Mutating a nanobody against ribosomal protein L7AE

The target is LSU ribosomal protein L7AE from Eubacteriales: MSLDRLRAARRRTVGTKQTLKAVLKGEARRVYVARDAEPHVVRDLVQACQARGVELEYVDTMRELGSACRIKVGAASAAILEE

The starting nanobody, numbered sequentially along its chain: QVQLQESGGGLVQPGGSLRLSCAASGFIDNIITMSWVRQAPGEGREWVSSIFVRSGITYYDDSVKGRFTIARDNVKNTLYLLMDSLKSDDTAVYYCTTTTVSRGTGNSRRVWGQGTQVTVSS

Backbone model:
Amino acid sequence: MSLDRLRAARRRTVGTKQTLKAVLKGEARRVYVARDAEPHVVRDLVQACQARGVELEYVDTMRELGSACRIKVGAASAAILEE
Amino acid sequence: QVQLQESGGGLVQPGGSLRLSCAASGFIDNIITMSWVRQAPGEGREWVSSIFVRSGITYYDDSVKGRFTIARDNVKNTLYLLMDSLKSDDTAVYYCTTTTVSRGTGNSRRVWGQGTQVTVSS
């Protein structure tokens, strides 16, 4: 499944502010964005990934992304920091 | 082509304050982010703070949060870093950097200034 790398990650971020900081710091290896997230919530993150050449994958829902991060709520975005 | 020039560095005592400036000139359309990055002697580059030009939203490394403030003057295209409560660990060369995206190709580019020295010592 496309989220298996995120589930197996040694370190990750959950949520858009932490994920965007990781991209800005150069620590993000791969970023995930939920397709049903509010566009304005993830706009800066998507733009930063494109501008810095960070791999970005869309996943269908915030619920699936939150589940992959092992949290009880949905997540708009997440990143792998370490595999 | 964007050109960046930093100023405002200097020698300051612990607990002191400085304001760094970064003037952006040249072809400045499509700037995505403006950032401060620092490098202490013998260390790698460390991201300090960024501002997203369109949204105005700012981000800080945990080591400077609450002490440093990033700000941008949209009219002058000048980036500032207001540094308060300076510590010896803040001693570094501070670089201004921008990320731009080409309209025609969508290619991104990072542009760096020359750096300005900040030294915090008693």

All structures and binding effects here are computed predictions, with no experiment behind them.

Q: What do T58I in the nanobody's CDR2 loop and G106L in CDR3 do?

A: Predicted affinity is lower. Neither position holds a steady target contact before or after, so contacts don't explain the drop. The starting design remains the template, the best design so far, on which each variant is built.

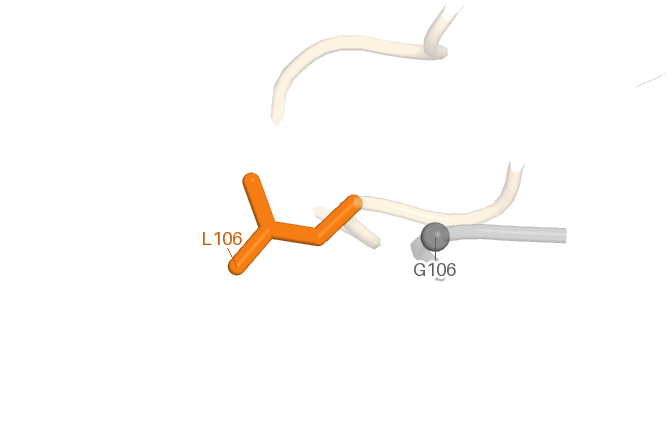
G106L has no target residue near enough to draw; close-ups show old side chains in gray, new ones in orange and target residues in blue. Only one of the repeated predictions is pictured each time, with dashes for its possible hydrogen bonds; the text goes by what most predictions agree on, which may be fewer bonds.

Q: How does I31R in CDR1 fare?

A: Predicted affinity is much lower. I31 has no stable contact to lose, and the variant cannot be placed confidently on the target, leaving the cause unclear.

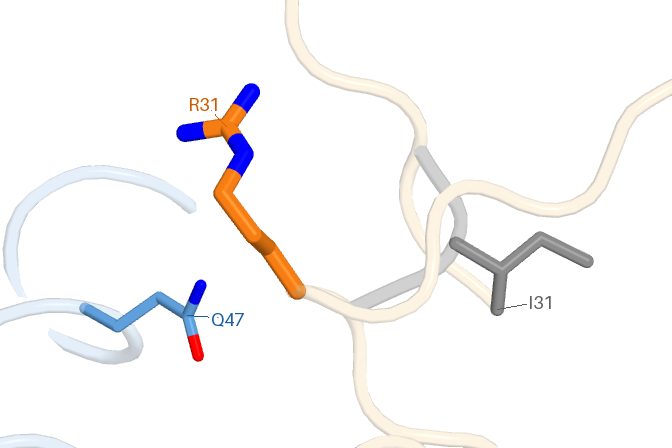
I31R, overlaid on the template's pose, with target Q47.

Q: What about S55R with Y59I, both in CDR2?

A: The pair gives far lower predicted affinity. In the template, S55 hydrogen-bonds to target D44, and Y59 rests against target L20 and L24. Arginine may be too bulky to replace serine here, but the variant has no reliable pose, and neither mutation is isolated.

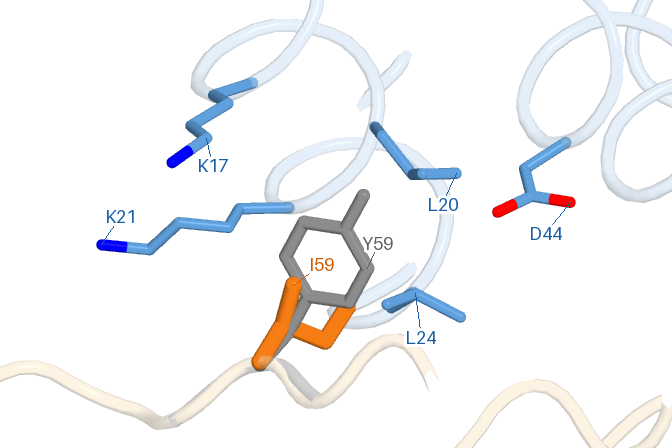
Y59I, overlaid on the template's pose, with target L20, L24 and D44.

Q: And Y59I with F52L, also in CDR2?

A: Predicted affinity is lower. F52 contacts target L20, L24, D44 and A48, while leucine keeps only L20 and D44. I59 retains the tyrosine's partners and, like binder W47, gains target K21. The smaller side chain at 52 may cover these helices less well, though either mutation could contribute.

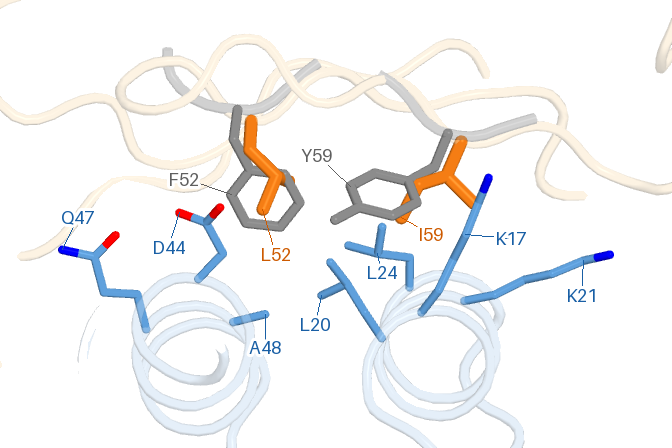
F52L and Y59I with target L20, K21, L24, D44 and A48.

Q: What does a larger ring, F52W, do?

A: It makes predicted affinity much lower, and no dependable pose emerges. With the leucine result, this suggests that the patch around target L20, L24 and A48 suits something phenylalanine's size.

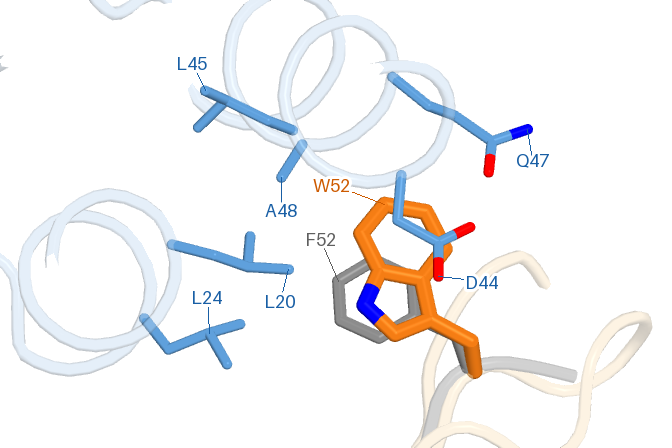
F52W, overlaid on the template's pose, with target L20, L24, D44 and A48.

Q: What comes of T100S in CDR3?

A: Predicted affinity is higher, and this variant becomes the template. The mutation removes a methyl group, but neither residue steadily touches the target, so contacts offer no explanation.

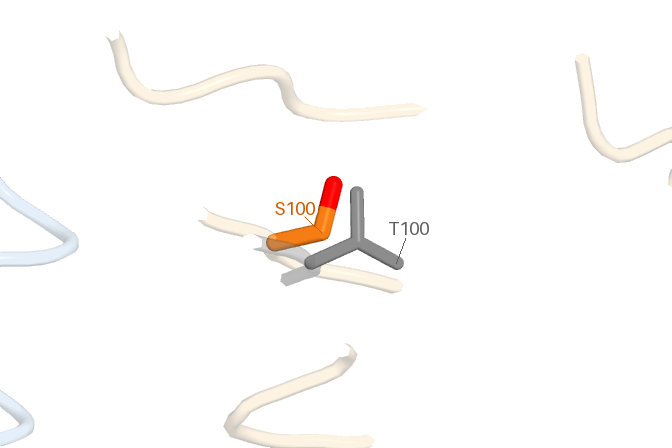
T100S, with no target residue close enough to draw.

Q: How does T58I do alone?

A: Predicted affinity is about the same, so the mutation is not kept. Position 58 still lacks a steady contact. This points to G106L as the earlier pair's problem, although the template has since changed.

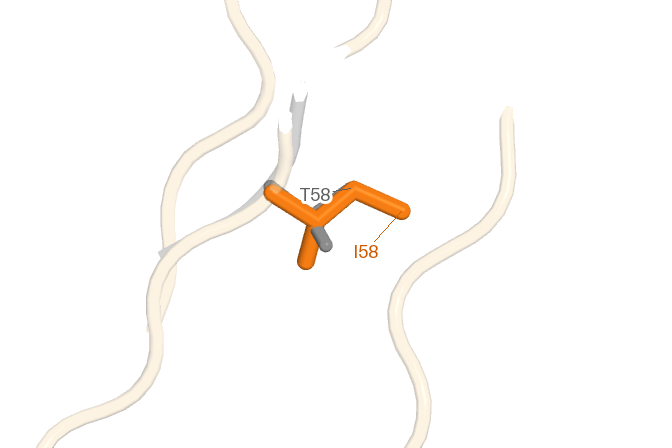
T58I, with no target residue close enough to draw.

Q: What happens with I32Y in CDR1 and V101L in CDR3?

A: Predicted affinity is far lower. I32 touches target Q47 and A51; tyrosine trades A51 for A48 and hydrogen-bonds to the backbone of D44 and A48. L101 adds target Q50 to valine's A51 contact, while binder T99 loses A51. Despite the new bonds, the larger residues may crowd the loops against this helix.

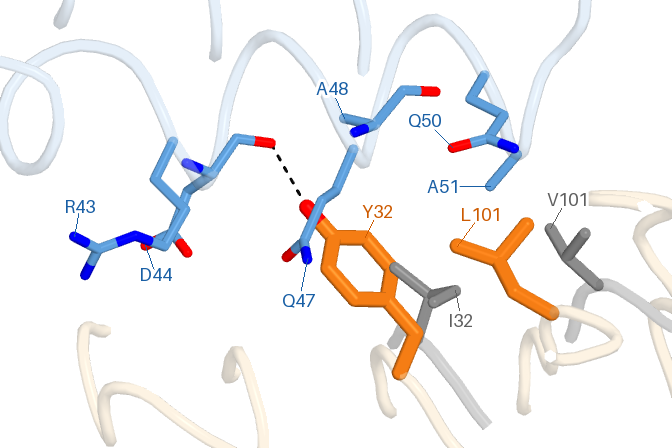
I32Y and V101L with target D44, Q47, A48, Q50 and A51.

Q: And V101H by itself?

A: This variant has lower predicted affinity. Valine sits against target A51, whereas histidine finds no lasting partner. A compact nonpolar group probably suits alanine's methyl better than a polar ring does.

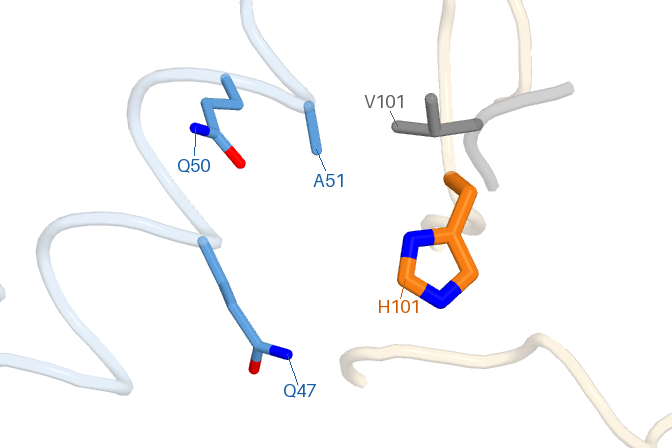
V101H with target Q47, Q50 and A51.

Q: What do I57S in CDR2 and S108T in CDR3 do?

A: Predicted affinity is higher, and both enter the template. I57 only grazes target D44, while serine hydrogen-bonds to it, a plausible gain because a hydroxyl suits an acidic neighbor. T108 stays against target A51 but loses serine's bond to its backbone. The two effects cannot be separated.

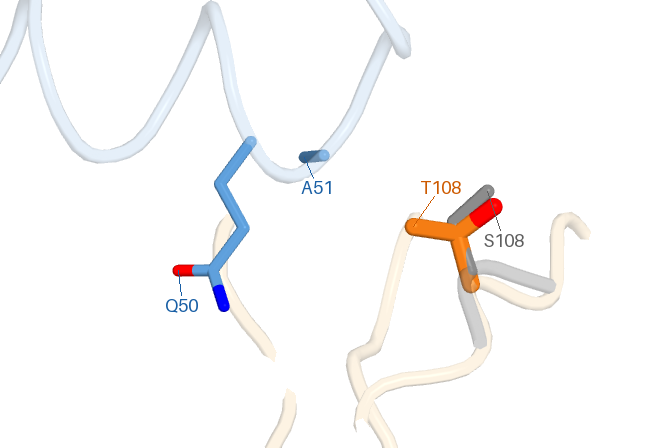
S108T with target Q50 and A51.

Q: How about T33V in CDR1 with R54T in CDR2?

A: Together they give higher predicted affinity and are carried forward. V33 brushes target A51, where threonine had no steady contact, and position 54 only skims target Q47 either way. Elsewhere, binder F52 gains target Q47, Y59 trades target L24 for D44, T108 shifts from target A51 to Q50, and S50 loosens from target L24. The benefit may come from the whole interface settling differently.

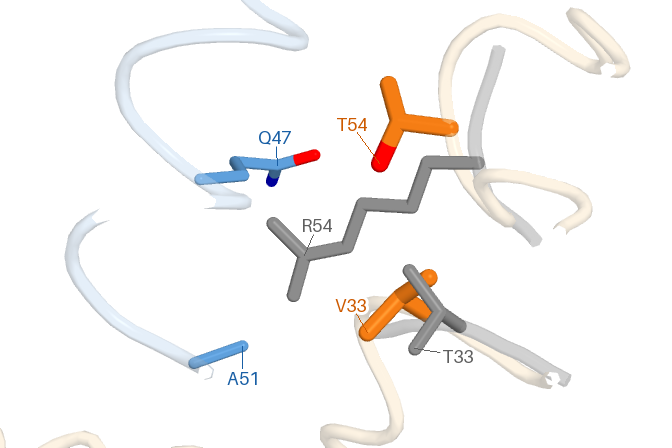
T33V and R54T with target Q47 and A51.

Q: What does S57N change?

A: Predicted affinity is essentially unchanged, and serine stays. Asparagine also hydrogen-bonds to target D44, suggesting that either small polar residue can do the job.

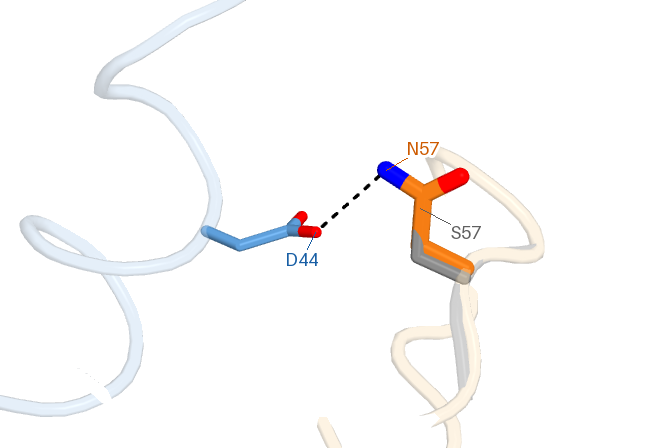
S57N with target D44.

Q: What about Y59M in CDR2 with T99F in CDR3?

A: Predicted affinity is lower. Methionine touches target L20, K21 and L24 but loses tyrosine's packing and hydrogen bond with D44. F99 adds target R52 to threonine's A51 contact. Binder S50 and T108 regain their earlier contacts, and F52 loses target Q47. The missing bond or this partial reversal may be responsible.

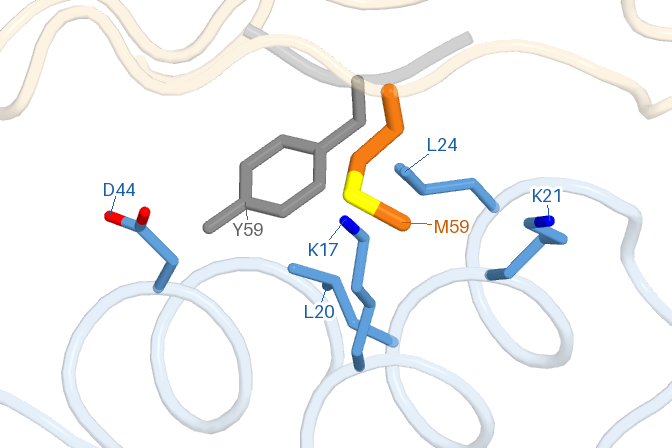
Y59M with target L20, K21, L24 and D44.

Q: How do T108S and R110K in CDR3 fare?

A: They give lower predicted affinity. Position 108 leaves target Q50 for A51, recovering the backbone hydrogen bond. Lysine, like arginine, keeps a positive charge beside target R52, so any repulsion likely persists. Which mutation costs more is unclear.

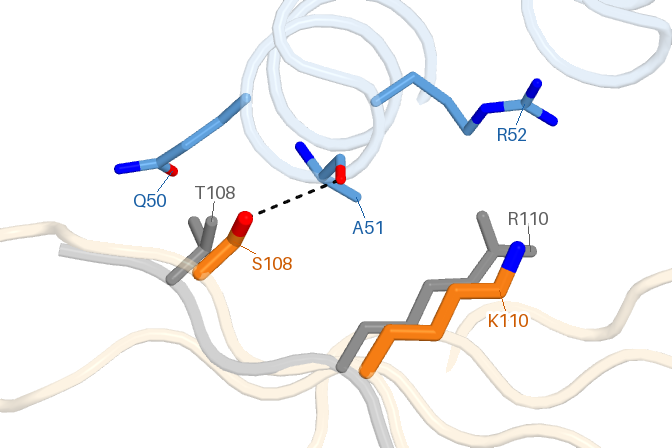
T108S and R110K with target Q50, A51 and R52.

Q: What follows from F52Y with S55A in CDR2?

A: Predicted affinity is much lower, and the variant's placement is uncertain. Tyrosine adds a hydroxyl to a ring that lies against target L20, L24 and A48, while alanine removes the hydroxyl that bonds to target D44. Either could be disruptive.

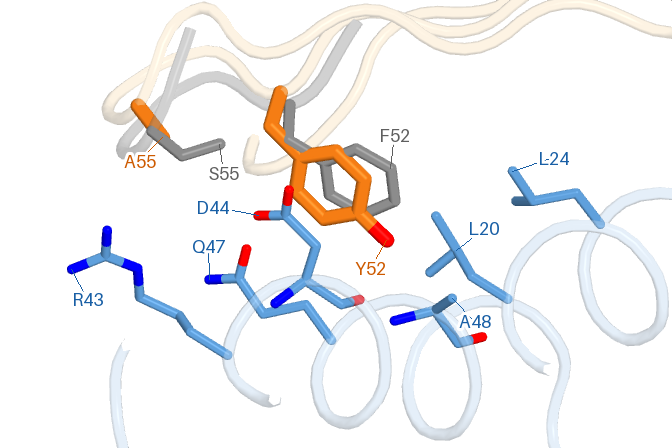
F52Y and S55A, overlaid on the template's pose, with target L20, L24, D44 and A48.

Q: What do T99W and R110W do in CDR3?

A: Predicted affinity comes out lower. W99 adds target Q50 to its A51 contact. W110 removes the charge near target R52, touches A51 and bonds to its backbone. However, binder V101 and T108 both lose target Q50, so the big rings may displace useful neighbors.

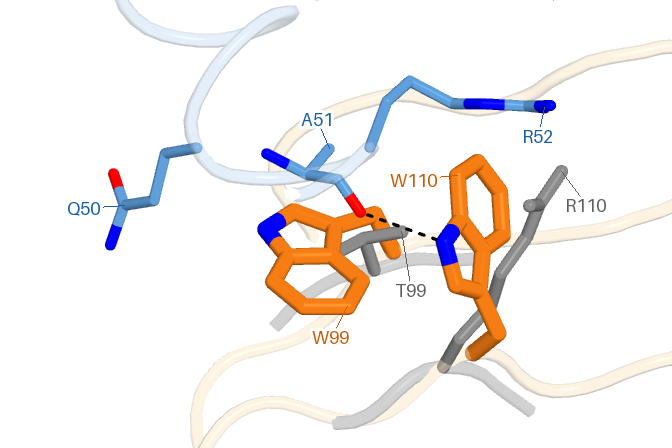
T99W and R110W with target Q50, A51 and R52.

Q: And T108S with R110Q?

A: Again, predicted affinity is lower. Neutral glutamine just grazes target R52, and S108 swaps target Q50 for A51 and its backbone. Binder S50 regains target L24, while binder K65 nears the like-charged target K21. T108S is common to both losing pairs at these positions, making it a suspect, though it is never tested alone.

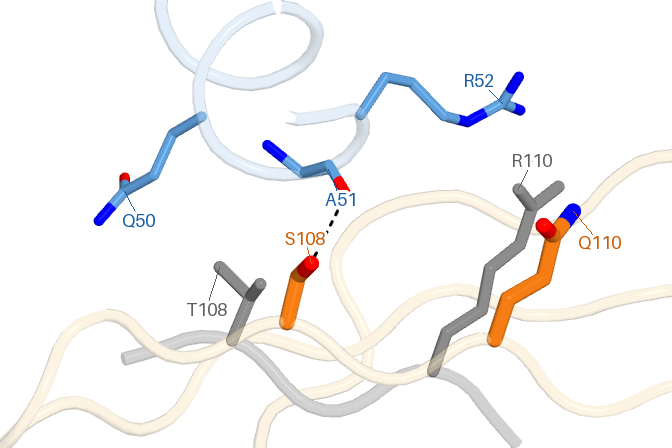
T108S and R110Q with target Q50, A51 and R52.

Q: What happens with I32H in CDR1 and S50W in CDR2?

A: Predicted affinity is far lower. Histidine keeps isoleucine's contact with target Q47. W50 presses on target L24, which serine hardly reaches, but binder W47 loses L24 and Y59 loses its packing against target D44. The new tryptophan may push these neighbors aside, though I32H could also contribute.

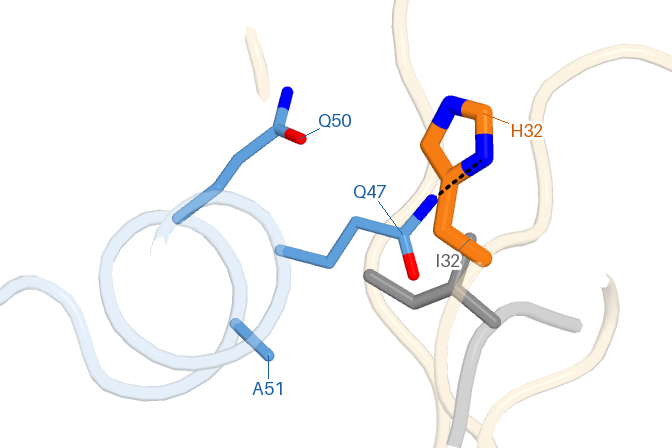
I32H with target Q47, Q50 and A51.

The best design carries T33V, R54T, I57S, T100S and S108T, with a confidently modeled interface and much higher predicted affinity than the start: QVQLQESGGGLVQPGGSLRLSCAASGFIDNIIVMSWVRQAPGEGREWVSSIFVTSGSTYYDDSVKGRFTIARDNVKNTLYLLMDSLKSDDTAVYYCTTTSVSRGTGNTRRVWGQGTQVTVSS

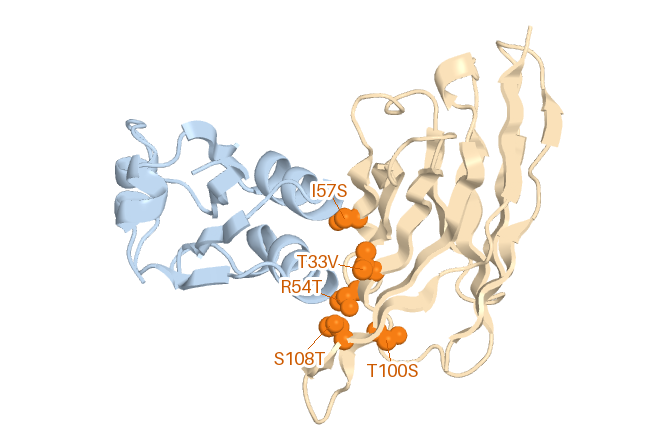
The final complex, with the target pale blue, the binder pale orange and mutated side chains as orange spheres.

The predictions favor aromatic binder residues over the target's helical patch of L20, L24 and A48: framework W47, Y59 and especially F52, where every variant with a replacement does worse. Around target D44 they favor hydrogen-bond donors, namely S55, Y59 and serine or asparagine at 57. The acidic framework residues D61 and D62 form modeled salt bridges with target K25 and K21, respectively, though neither they nor W47 are varied.

Along target Q47, Q50 and A51, the predictions favor modest, branched side chains on the binder: I32, T99, V101 and T108. Binder R110 and K65 remain near like charges, target R52 and K17, yet no variant replacing R110 helps. The models argue against arginine at 31, histidine at 101 and, with less certainty because the mutations come in pairs, bulky rings at 32, 50, 99 or 110, whose new contacts tend to come at their neighbors' expense.